# Designing a Minibinder Against a Phage Connector Protein

The target was the phage gp6-like head-tail connector protein from Treponema, which may be one domain of the full protein.

Target sequence: MIITIEDLQKFTQIYPDDNETQQDLFIQAANDIVCNYLRYNPEEKEYNIFVNGNGTNEIEINYKPITEIKEIKINNETINIDNIAFMDNFIFYKDSNTFPKGNKNINIIFKAGYKIVPAIIKLTTLRIAGILQTENNNNIGISSKSFQDSGTRTFVNTTNFDKYLLPISDYRIK

Starting minibinder sequence: GFNVTEEELDRMEARILAAKKEAERRLRADPGSDELFAAYLQSVMNLDAFHHYLAAWKIDQMNQ

Predicted structure:
Amino acid sequence: MIITIEDLQKFTQIYPDDNETQQDLFIQAANDIVCNYLRYNPEEKEYNIFVNGNGTNEIEINYKPITEIKEIKINNETINIDNIAFMDNFIFYKDSNTFPKGNKNINIIFKAGYKIVPAIIKLTTLRIAGILQTENNNNIGISSKSFQDSGTRTFVNTTNFDKYLLPISDYRIK
Amino acid sequence: GFNVTEEELDRMEARILAAKKEAERRLRADPGSDELFAAYLQSVMNLDAFHHYLAAWKIDQMNQ
Repeated sequence: MIITIEDLQKFTQIYPDDNETQQDLFIQAANDIVCNYLRYNPEEKEYNIFVNGNGTNEIEINYKPITEIKEIKINNETINIDNIAFMDNFIFYKDSNTFPKGNKNINIIFKAGYKIVPAIIKLTTLRIAGILQTENNNNIGISSKSFQDSGTRTFVNTTNFDKYLLPISDYRIK
Repeated sequence: GFNVTEEELDRMEARILAAKKEAERRLRADPGSDELFAAYLQSVMNLDAFHHYLAAWKIDQMNQ
């Protein structure tokens, strides 16, 4: 999670006495909104994925920024990582080598994401979670029952966060 | 503790980001260069170090 319950409570100055479950939902929703906007998870994690070779010396993945490549298999053959470079969300095969065309024939084990998530991404996530909390408090009882019967989560889905996301647009995978 | 303004920190961040973008440009143009790959990795580490410094600066500002 990009932010913690403590982060949200300090940011909003709202400290529920007994039940923090509702704040957890707002944090999760804000996290999902930000990750969907970025098109990757900004927190550093390890991944194991399969991608298609394209017959070129570079491939693009939906993970950013790559911090370490642990292993690559091309058609089940482990390659020498010394022949691999990476930058942001791109992987390069050096010295005129290519990733041969194929369907899910490249297996990559790697780390990607920020060890310390940039402050602007955290701030954006906090603002969105705070808005979700404020709108939920303003729409309690009457609105939530009606929306629940219709099978929609309209008070969450009707909020436009574009202006709050704009400051992190440079962090997106394009 | 810290003798730096927020405006100075914004300028430092801009310089560090610009250097990282230049390192990315160079590496993309010549991805086989071990020297350019090392320079790119250093630019990433410089940004991480700046973000740790910025976090410490923010804590110091809250204690004033």

Every structure and binding outcome below was computed; nothing was measured in the laboratory.

## 1. p.Arg28Met + p.Pro31Leu

The starting design served as the first parent sequence. Its Arg28, in helix 1, formed a salt bridge with target Glu58 and lay against target Met87 and Phe90. Its Pro31, in the loop between the helices, packed against target Phe92.

When p.Arg28Met + p.Pro31Leu was introduced into the parent sequence, predicted binding to the target was weakened. The model did not settle on a reliable arrangement, so no new contacts could be read. Methionine cannot pair with Glu58, which may have contributed, but the two replacements were not separated. The parent sequence was kept.

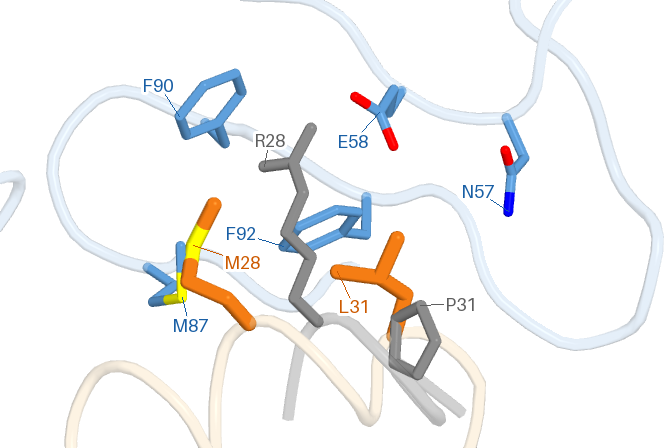
Close-up of p.Arg28Met + p.Pro31Leu laid onto the earlier design's pose, with the old side chains in gray, the new ones in orange and target residues, including Glu58, Met87, Phe90 and Phe92, in blue. Only one of the repeated predictions is pictured each time, with dashes for its possible hydrogen bonds; the discussion ignores those that don't recur across predictions.

## 2. p.Leu27Gln + p.His52Asn

Leu27, in helix 1 of the binder, packed against target Met87. His52, in helix 2, rested on target Ile116.

Next to the parent sequence, the p.Leu27Gln + p.His52Asn mutant was predicted to bind the target worse. Its modelled placement was too uncertain to interpret. One plausible factor was the polar glutamine, a poorer match than leucine for nonpolar Met87. The parent sequence stayed in place.

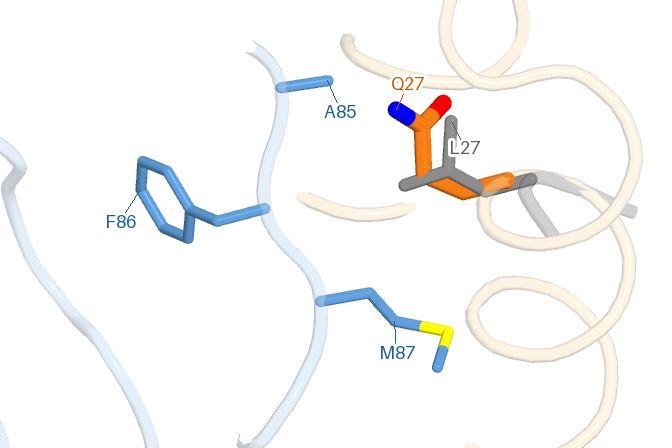
Close-up of p.Leu27Gln laid onto the earlier design's pose, with target Ala85, Phe86 and Met87.

## 3. p.Arg28Lys + p.Leu41Glu

Here Arg28, with its salt bridge to target Glu58, was replaced by another positively charged residue. Leu41, in helix 2, had packed against target Phe86 and was replaced by an acidic one.

Introduced into the parent sequence, p.Arg28Lys + p.Leu41Glu produced a predicted loss in binding to the target. Again the contacts could not be assigned with confidence. Placing a charge where leucine had met an aromatic ring was probably unfavorable, though the lysine may have mattered too. The parent sequence was unchanged.

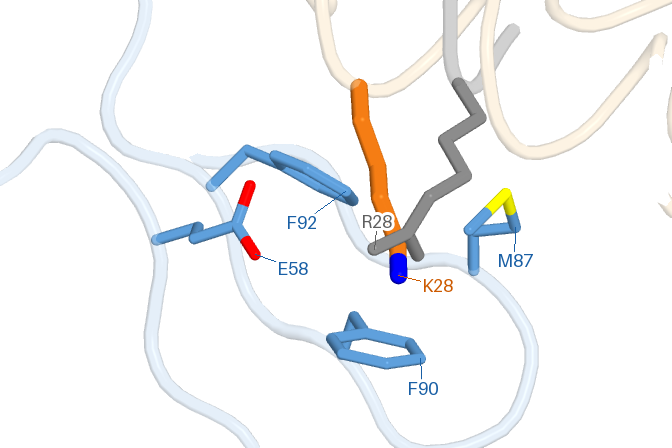
Close-up of p.Arg28Lys, with target Glu58, Met87, Phe90 and Phe92.

## 4. p.His52Asp + p.Lys58Leu

Both positions lie in helix 2. His52 packed against target Ile116, while Lys58 made only slight contact with target Ala119.

The p.His52Asp + p.Lys58Leu replacements were predicted to render the binder much more potent at binding the target than the parent sequence. Leu58 now packed against target Leu123, and Asp52 lightly touched Ala119. The whole pose shifted: Leu17 reached target Asp170 and Arg28 reached Phe92, while Asp34 lost its salt bridge with target Lys94. Nonpolar contact between Leu58 and Leu123 probably helped, but the pair was not tested separately. This double mutant became the new parent sequence.

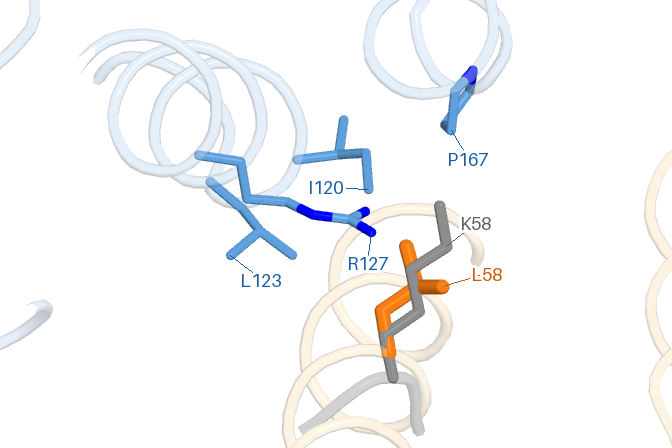
Close-up of p.Lys58Leu with the old binder laid onto the new pose, showing target Ile120, Leu123, Arg127 and Pro167.

## 5. p.Glu24Ala

Glu24, in helix 1, packed against target Met87, but its negative charge also sat near that of target Asp88.

When p.Glu24Ala was introduced into the parent sequence, predicted binding to the target was greatly weakened. Ala24 still touched Met87, and binder Lys20 gained a salt bridge with Asp88. Arg28, however, gave up Phe90 and Phe92 for Met87. Those lost aromatic contacts may be part of the answer, but the contacts do not fully explain so large a drop. The parent sequence was retained.

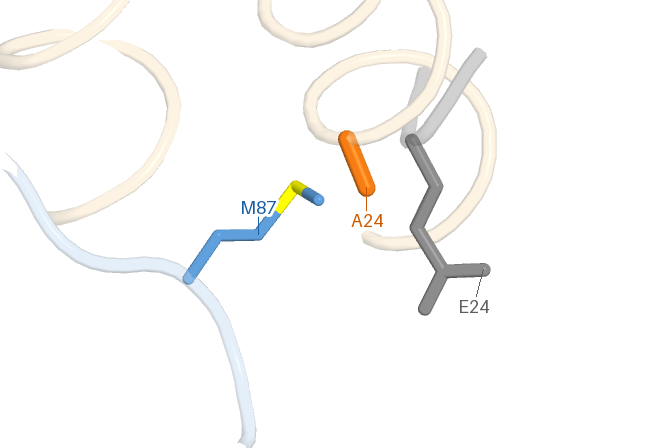
Close-up of p.Glu24Ala, with target Met87.

## 6. p.Glu13Ala + p.Ala55Asp

Glu13, in helix 1, sat near the like charge of target Asp170. Ala55, in helix 2, packed against target Ala119 and Ile120.

Next to the parent sequence, the p.Glu13Ala + p.Ala55Asp mutant was predicted to bind the target far worse. Ala13 had no lasting contact, while Asp55 formed a salt bridge with target Lys122. The pose shifted, restoring the Asp34 salt bridge with Lys94 but losing Leu17 from Asp170 and the hydrogen bond between Asp48 and target Tyr171. The new salt bridge probably did not repay the lost contacts. The parent sequence stood.

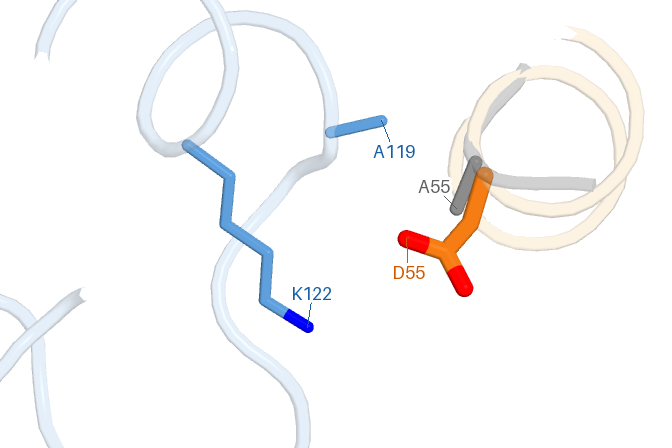
Close-up of p.Ala55Asp with the old binder laid onto the new pose, showing target Ala119 and Lys122.

## 7. p.Leu17Gln + p.Glu24Ala

Leu17, in helix 1, packed against target Asp170. Glu24, one of the positions already examined, again lay on Met87 near Asp88.

Introduced into the parent sequence, p.Leu17Gln + p.Glu24Ala produced a large predicted loss in binding to the target. Gln17 kept its packing on Asp170 and added a hydrogen bond to it, but Ala24 now made only faint contact with Met87. Arg28 left Phe90 and Phe92, and Leu54 left Ile120. Since p.Glu24Ala alone had also been predicted to be costly, it may account for much of the loss; the effect of Gln17 remained unresolved. The parent sequence was not replaced.

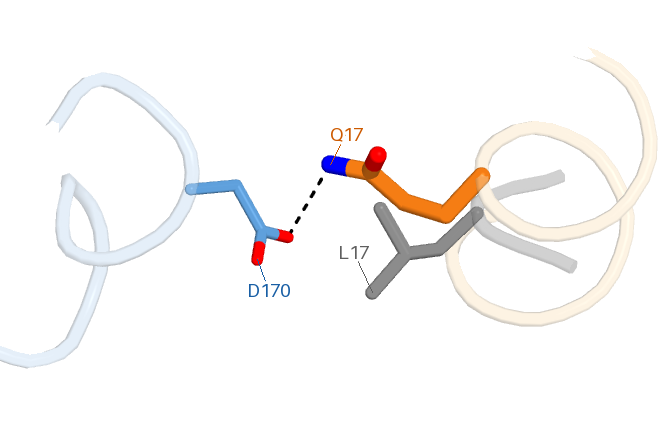
Close-up of p.Leu17Gln, with target Asp170.

## 8. p.Glu13Thr

This single replacement removed the negative charge that Glu13 held close to target Asp170.

The p.Glu13Thr replacement was predicted to render the binder much less potent at binding the target than the parent sequence. Thr13 only grazed Asp170, while Tyr40 gained a hydrogen bond to the backbone of target Asp88. Relieving a like-charge approach would ordinarily be expected to help, so the contacts do not explain this result. The parent sequence remained.

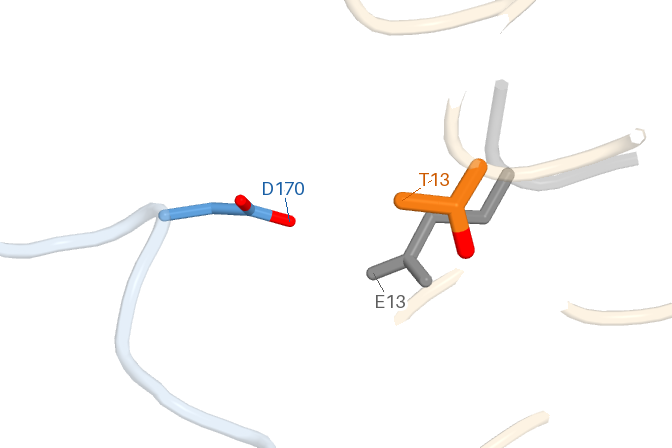
Close-up of p.Glu13Thr, with target Asp170.

## 9. p.Asp48Val + p.Ala55Leu

Asp48, in helix 2, made a hydrogen bond to target Tyr171. Ala55, farther along the same helix, packed against target Ala119 and Ile120.

When p.Asp48Val + p.Ala55Leu was introduced into the parent sequence, predicted binding to the target was greatly weakened. No dependable pose emerged. Leucine may have been too large for the space alanine occupied, but valine's share could not be judged. The parent sequence was carried on.

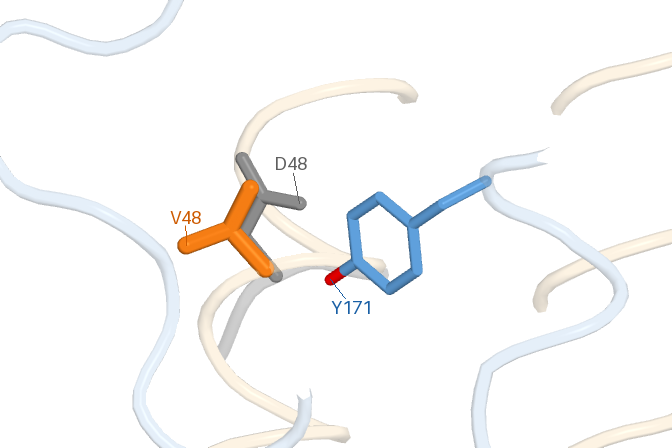
Close-up of p.Asp48Val laid onto the earlier design's pose, with target Tyr171.

## 10. p.Ala55Met

Ala55 was now replaced alone, exchanging a small side chain on target Ala119 and Ile120 for a long, flexible one.

Next to the parent sequence, the p.Ala55Met mutant was predicted to bind the target far worse. Met55 found no stable contact. Nearby, His51 lost its packing on Ile120 and its hydrogen bond to Tyr171, and Leu54 also left Ile120. The likely reason was size: methionine seems to have displaced its neighbors. The parent sequence was kept.

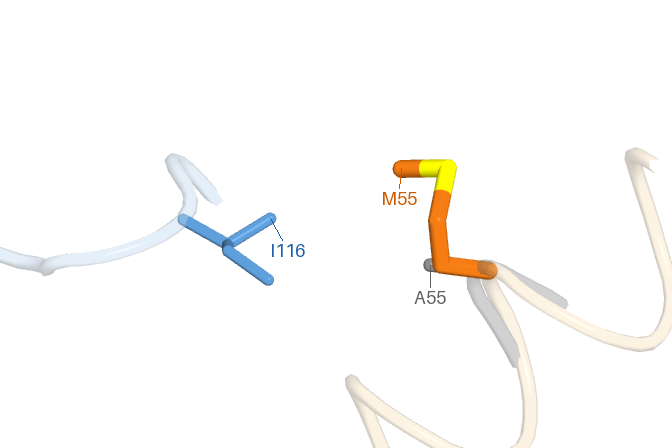
Close-up of p.Ala55Met with the old binder laid onto the new pose, showing target Ile116.

## 11. p.Tyr40Phe

Tyr40, in helix 2, packed against target Met87. The replacement kept the aromatic ring but removed the hydroxyl.

Introduced into the parent sequence, p.Tyr40Phe produced a predicted loss in binding to the target. Phe40 packed on both Met87 and Asp88, and Lys20 gained a salt bridge with Asp88. The missing hydroxyl may have mattered, but the listed contacts do not show how. The parent sequence was left as it was.

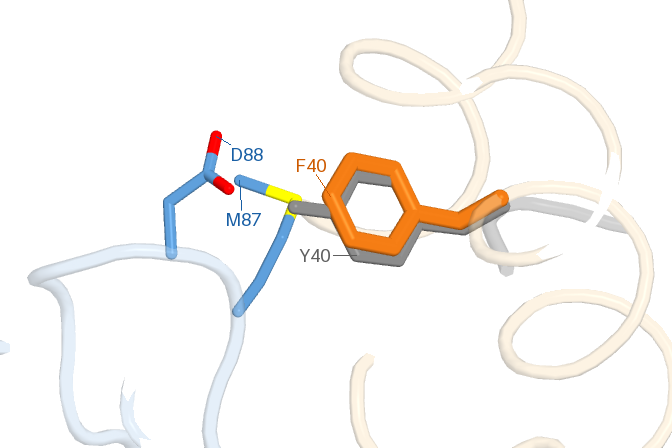
Close-up of p.Tyr40Phe, with target Met87 and Asp88.

## 12. p.Leu17Lys + p.Gly32Asp

Leu17 packed against target Asp170, and Gly32, in the loop, lightly touched target Lys94.

The p.Leu17Lys + p.Gly32Asp replacements were predicted to render the binder much less potent at binding the target than the parent sequence. Lys17 made slight contact with Tyr171. Asp32 packed on Lys94 and hydrogen-bonded to the backbone of target Asp95, but also brought its charge close to that acidic residue. The pose shifted, and Asp48 lost Tyr171. Repulsion at Asp95 may have contributed, though the two replacements cannot be separated. The parent sequence continued.

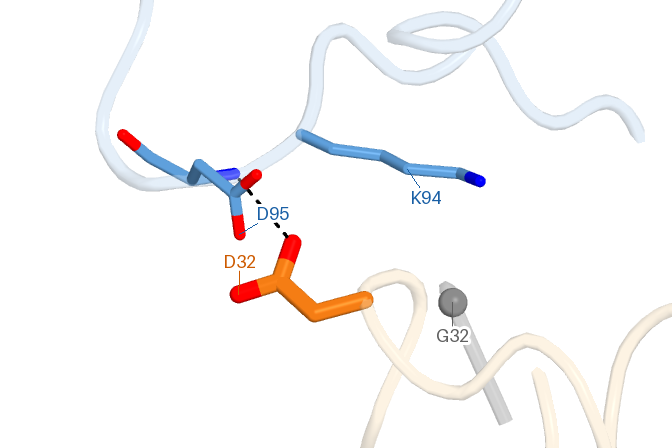
Close-up of p.Gly32Asp, with target Lys94 and Asp95.

## 13. p.Leu27Asp + p.Ala55Lys

Leu27 packed against target Met87, and Ala55 against target Ala119 and Ile120. Both nonpolar side chains were exchanged for charged ones.

When p.Leu27Asp + p.Ala55Lys was introduced into the parent sequence, predicted binding to the target was greatly weakened. The model gave no trustworthy contacts. Charges facing these nonpolar target residues were probably unfavorable, with neither replacement's share known. The parent sequence was retained.

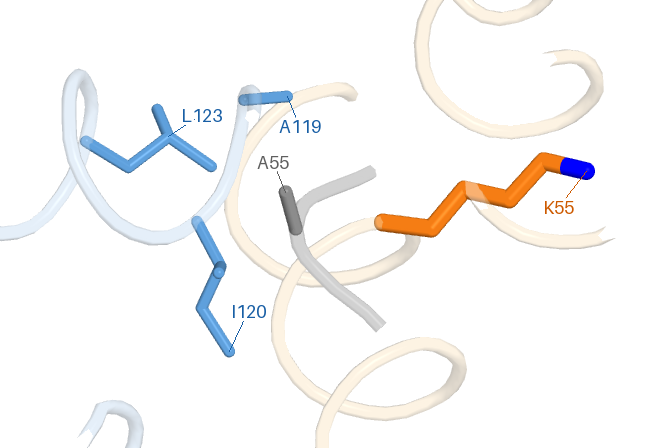
Close-up of p.Ala55Lys, with target Ala119, Ile120 and Leu123.

## 14. p.Pro31Val + p.Leu47Lys

Pro31, in the loop, packed against target Phe92. Leu47, in helix 2, came only marginally into contact with target Asp170.

Next to the parent sequence, the p.Pro31Val + p.Leu47Lys mutant was predicted to bind the target far worse. Its pose was unreliable, so the contacts offered no explanation, even though lysine might have been expected to suit acidic Asp170. The parent sequence held its place.

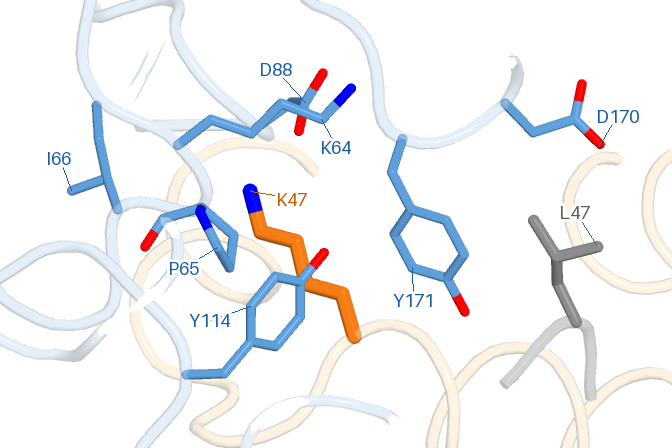
Close-up of p.Leu47Lys laid onto the earlier design's pose, with target residues including Asp88, Tyr114, Asp170 and Tyr171.

## 15. p.Ala55Pro

Ala55, within helix 2 and against target Ala119 and Ile120, was replaced by proline.

Introduced into the parent sequence, p.Ala55Pro produced a large predicted loss in binding to the target. The binder could not be placed with confidence. Proline commonly disrupts helices, which probably added to the difficulty of fitting anything larger than alanine here. The parent sequence was unchanged.

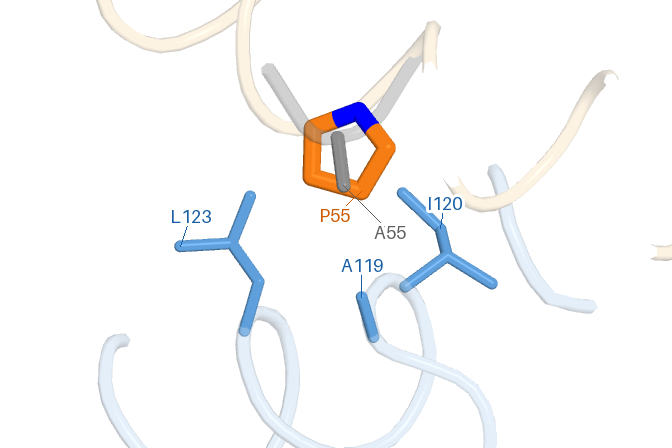
Close-up of p.Ala55Pro laid onto the earlier design's pose, with target Ala119, Ile120 and Leu123.

## 16. p.Asp48Ile

Asp48, with its hydrogen bond to target Tyr171, was now replaced alone by a nonpolar, branched residue.

The p.Asp48Ile replacement was predicted to render the binder more potent at binding the target than the parent sequence. Ile48 packed against target Tyr114 and Pro118, and Arg28 exchanged Phe90 for Met87. Nonpolar contact with Tyr114 and Pro118 probably outweighed the lost hydrogen bond. This mutant became the new parent sequence.

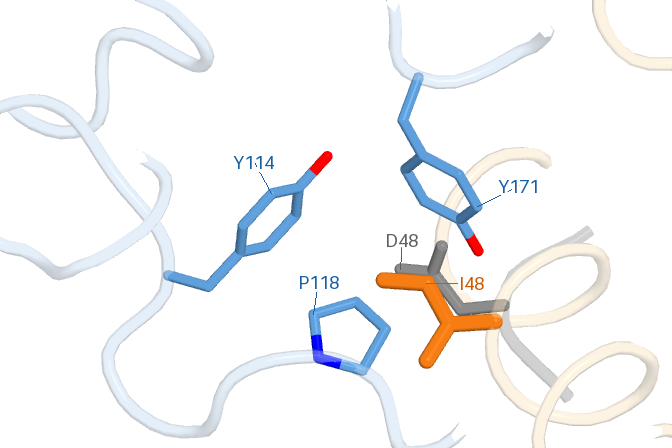
Close-up of p.Asp48Ile, with target Tyr114, Pro118 and Tyr171.

## The final design

The last parent sequence was the best overall, and was predicted to bind far better than the starting design. It carried p.Asp48Ile + p.His52Asp + p.Lys58Leu.

Final minibinder sequence: GFNVTEEELDRMEARILAAKKEAERRLRADPGSDELFAAYLQSVMNLIAFHDYLAAWLIDQMNQ

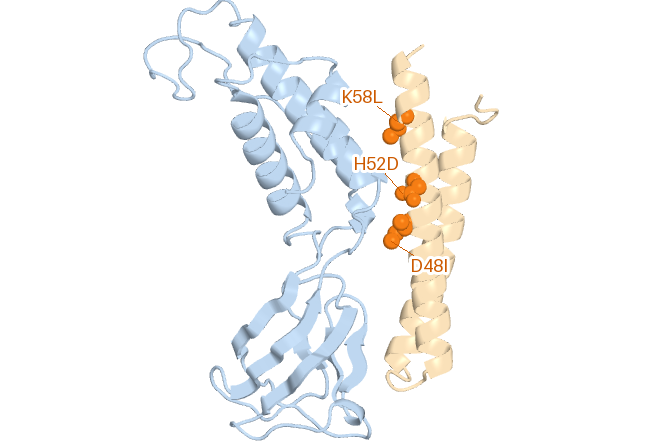
The whole final complex, with the target in pale blue, the binder in pale orange and the side chains that differ from the start shown as orange spheres.

## What this target wants from a binder

The predictions favored a helix 2 that met the target with mostly nonpolar side chains. Isoleucine at binder position 48 suited Tyr114 and Pro118, and leucine at 58 suited Leu123, though the latter was tested only alongside p.His52Asp. In the final model, Asp52 also hydrogen-bonded to the backbone of target Ala119.

Position 55 called for a small residue. Methionine and proline each failed there alone in the predictions, and aspartate, leucine and lysine failed in combinations, so anything larger than alanine is best avoided.

In helix 1, the predictions favored keeping Glu13 and Glu24, although their contacts did not explain why. Leu27 on Met87 and Arg28 beside Glu58 also appeared worth keeping, as did Leu17 near Asp170 and Pro31 on Phe92, but these four were replaced only in combinations. In helix 2, Tyr40 was favored over phenylalanine, and Leu41 is better not exchanged for an acidic residue, again with the doubt of a paired test.

The broader lesson was to match nonpolar target patches with nonpolar side chains of the right size, and not to assume that a new salt bridge or hydrogen bond will repay the loss of a good fit.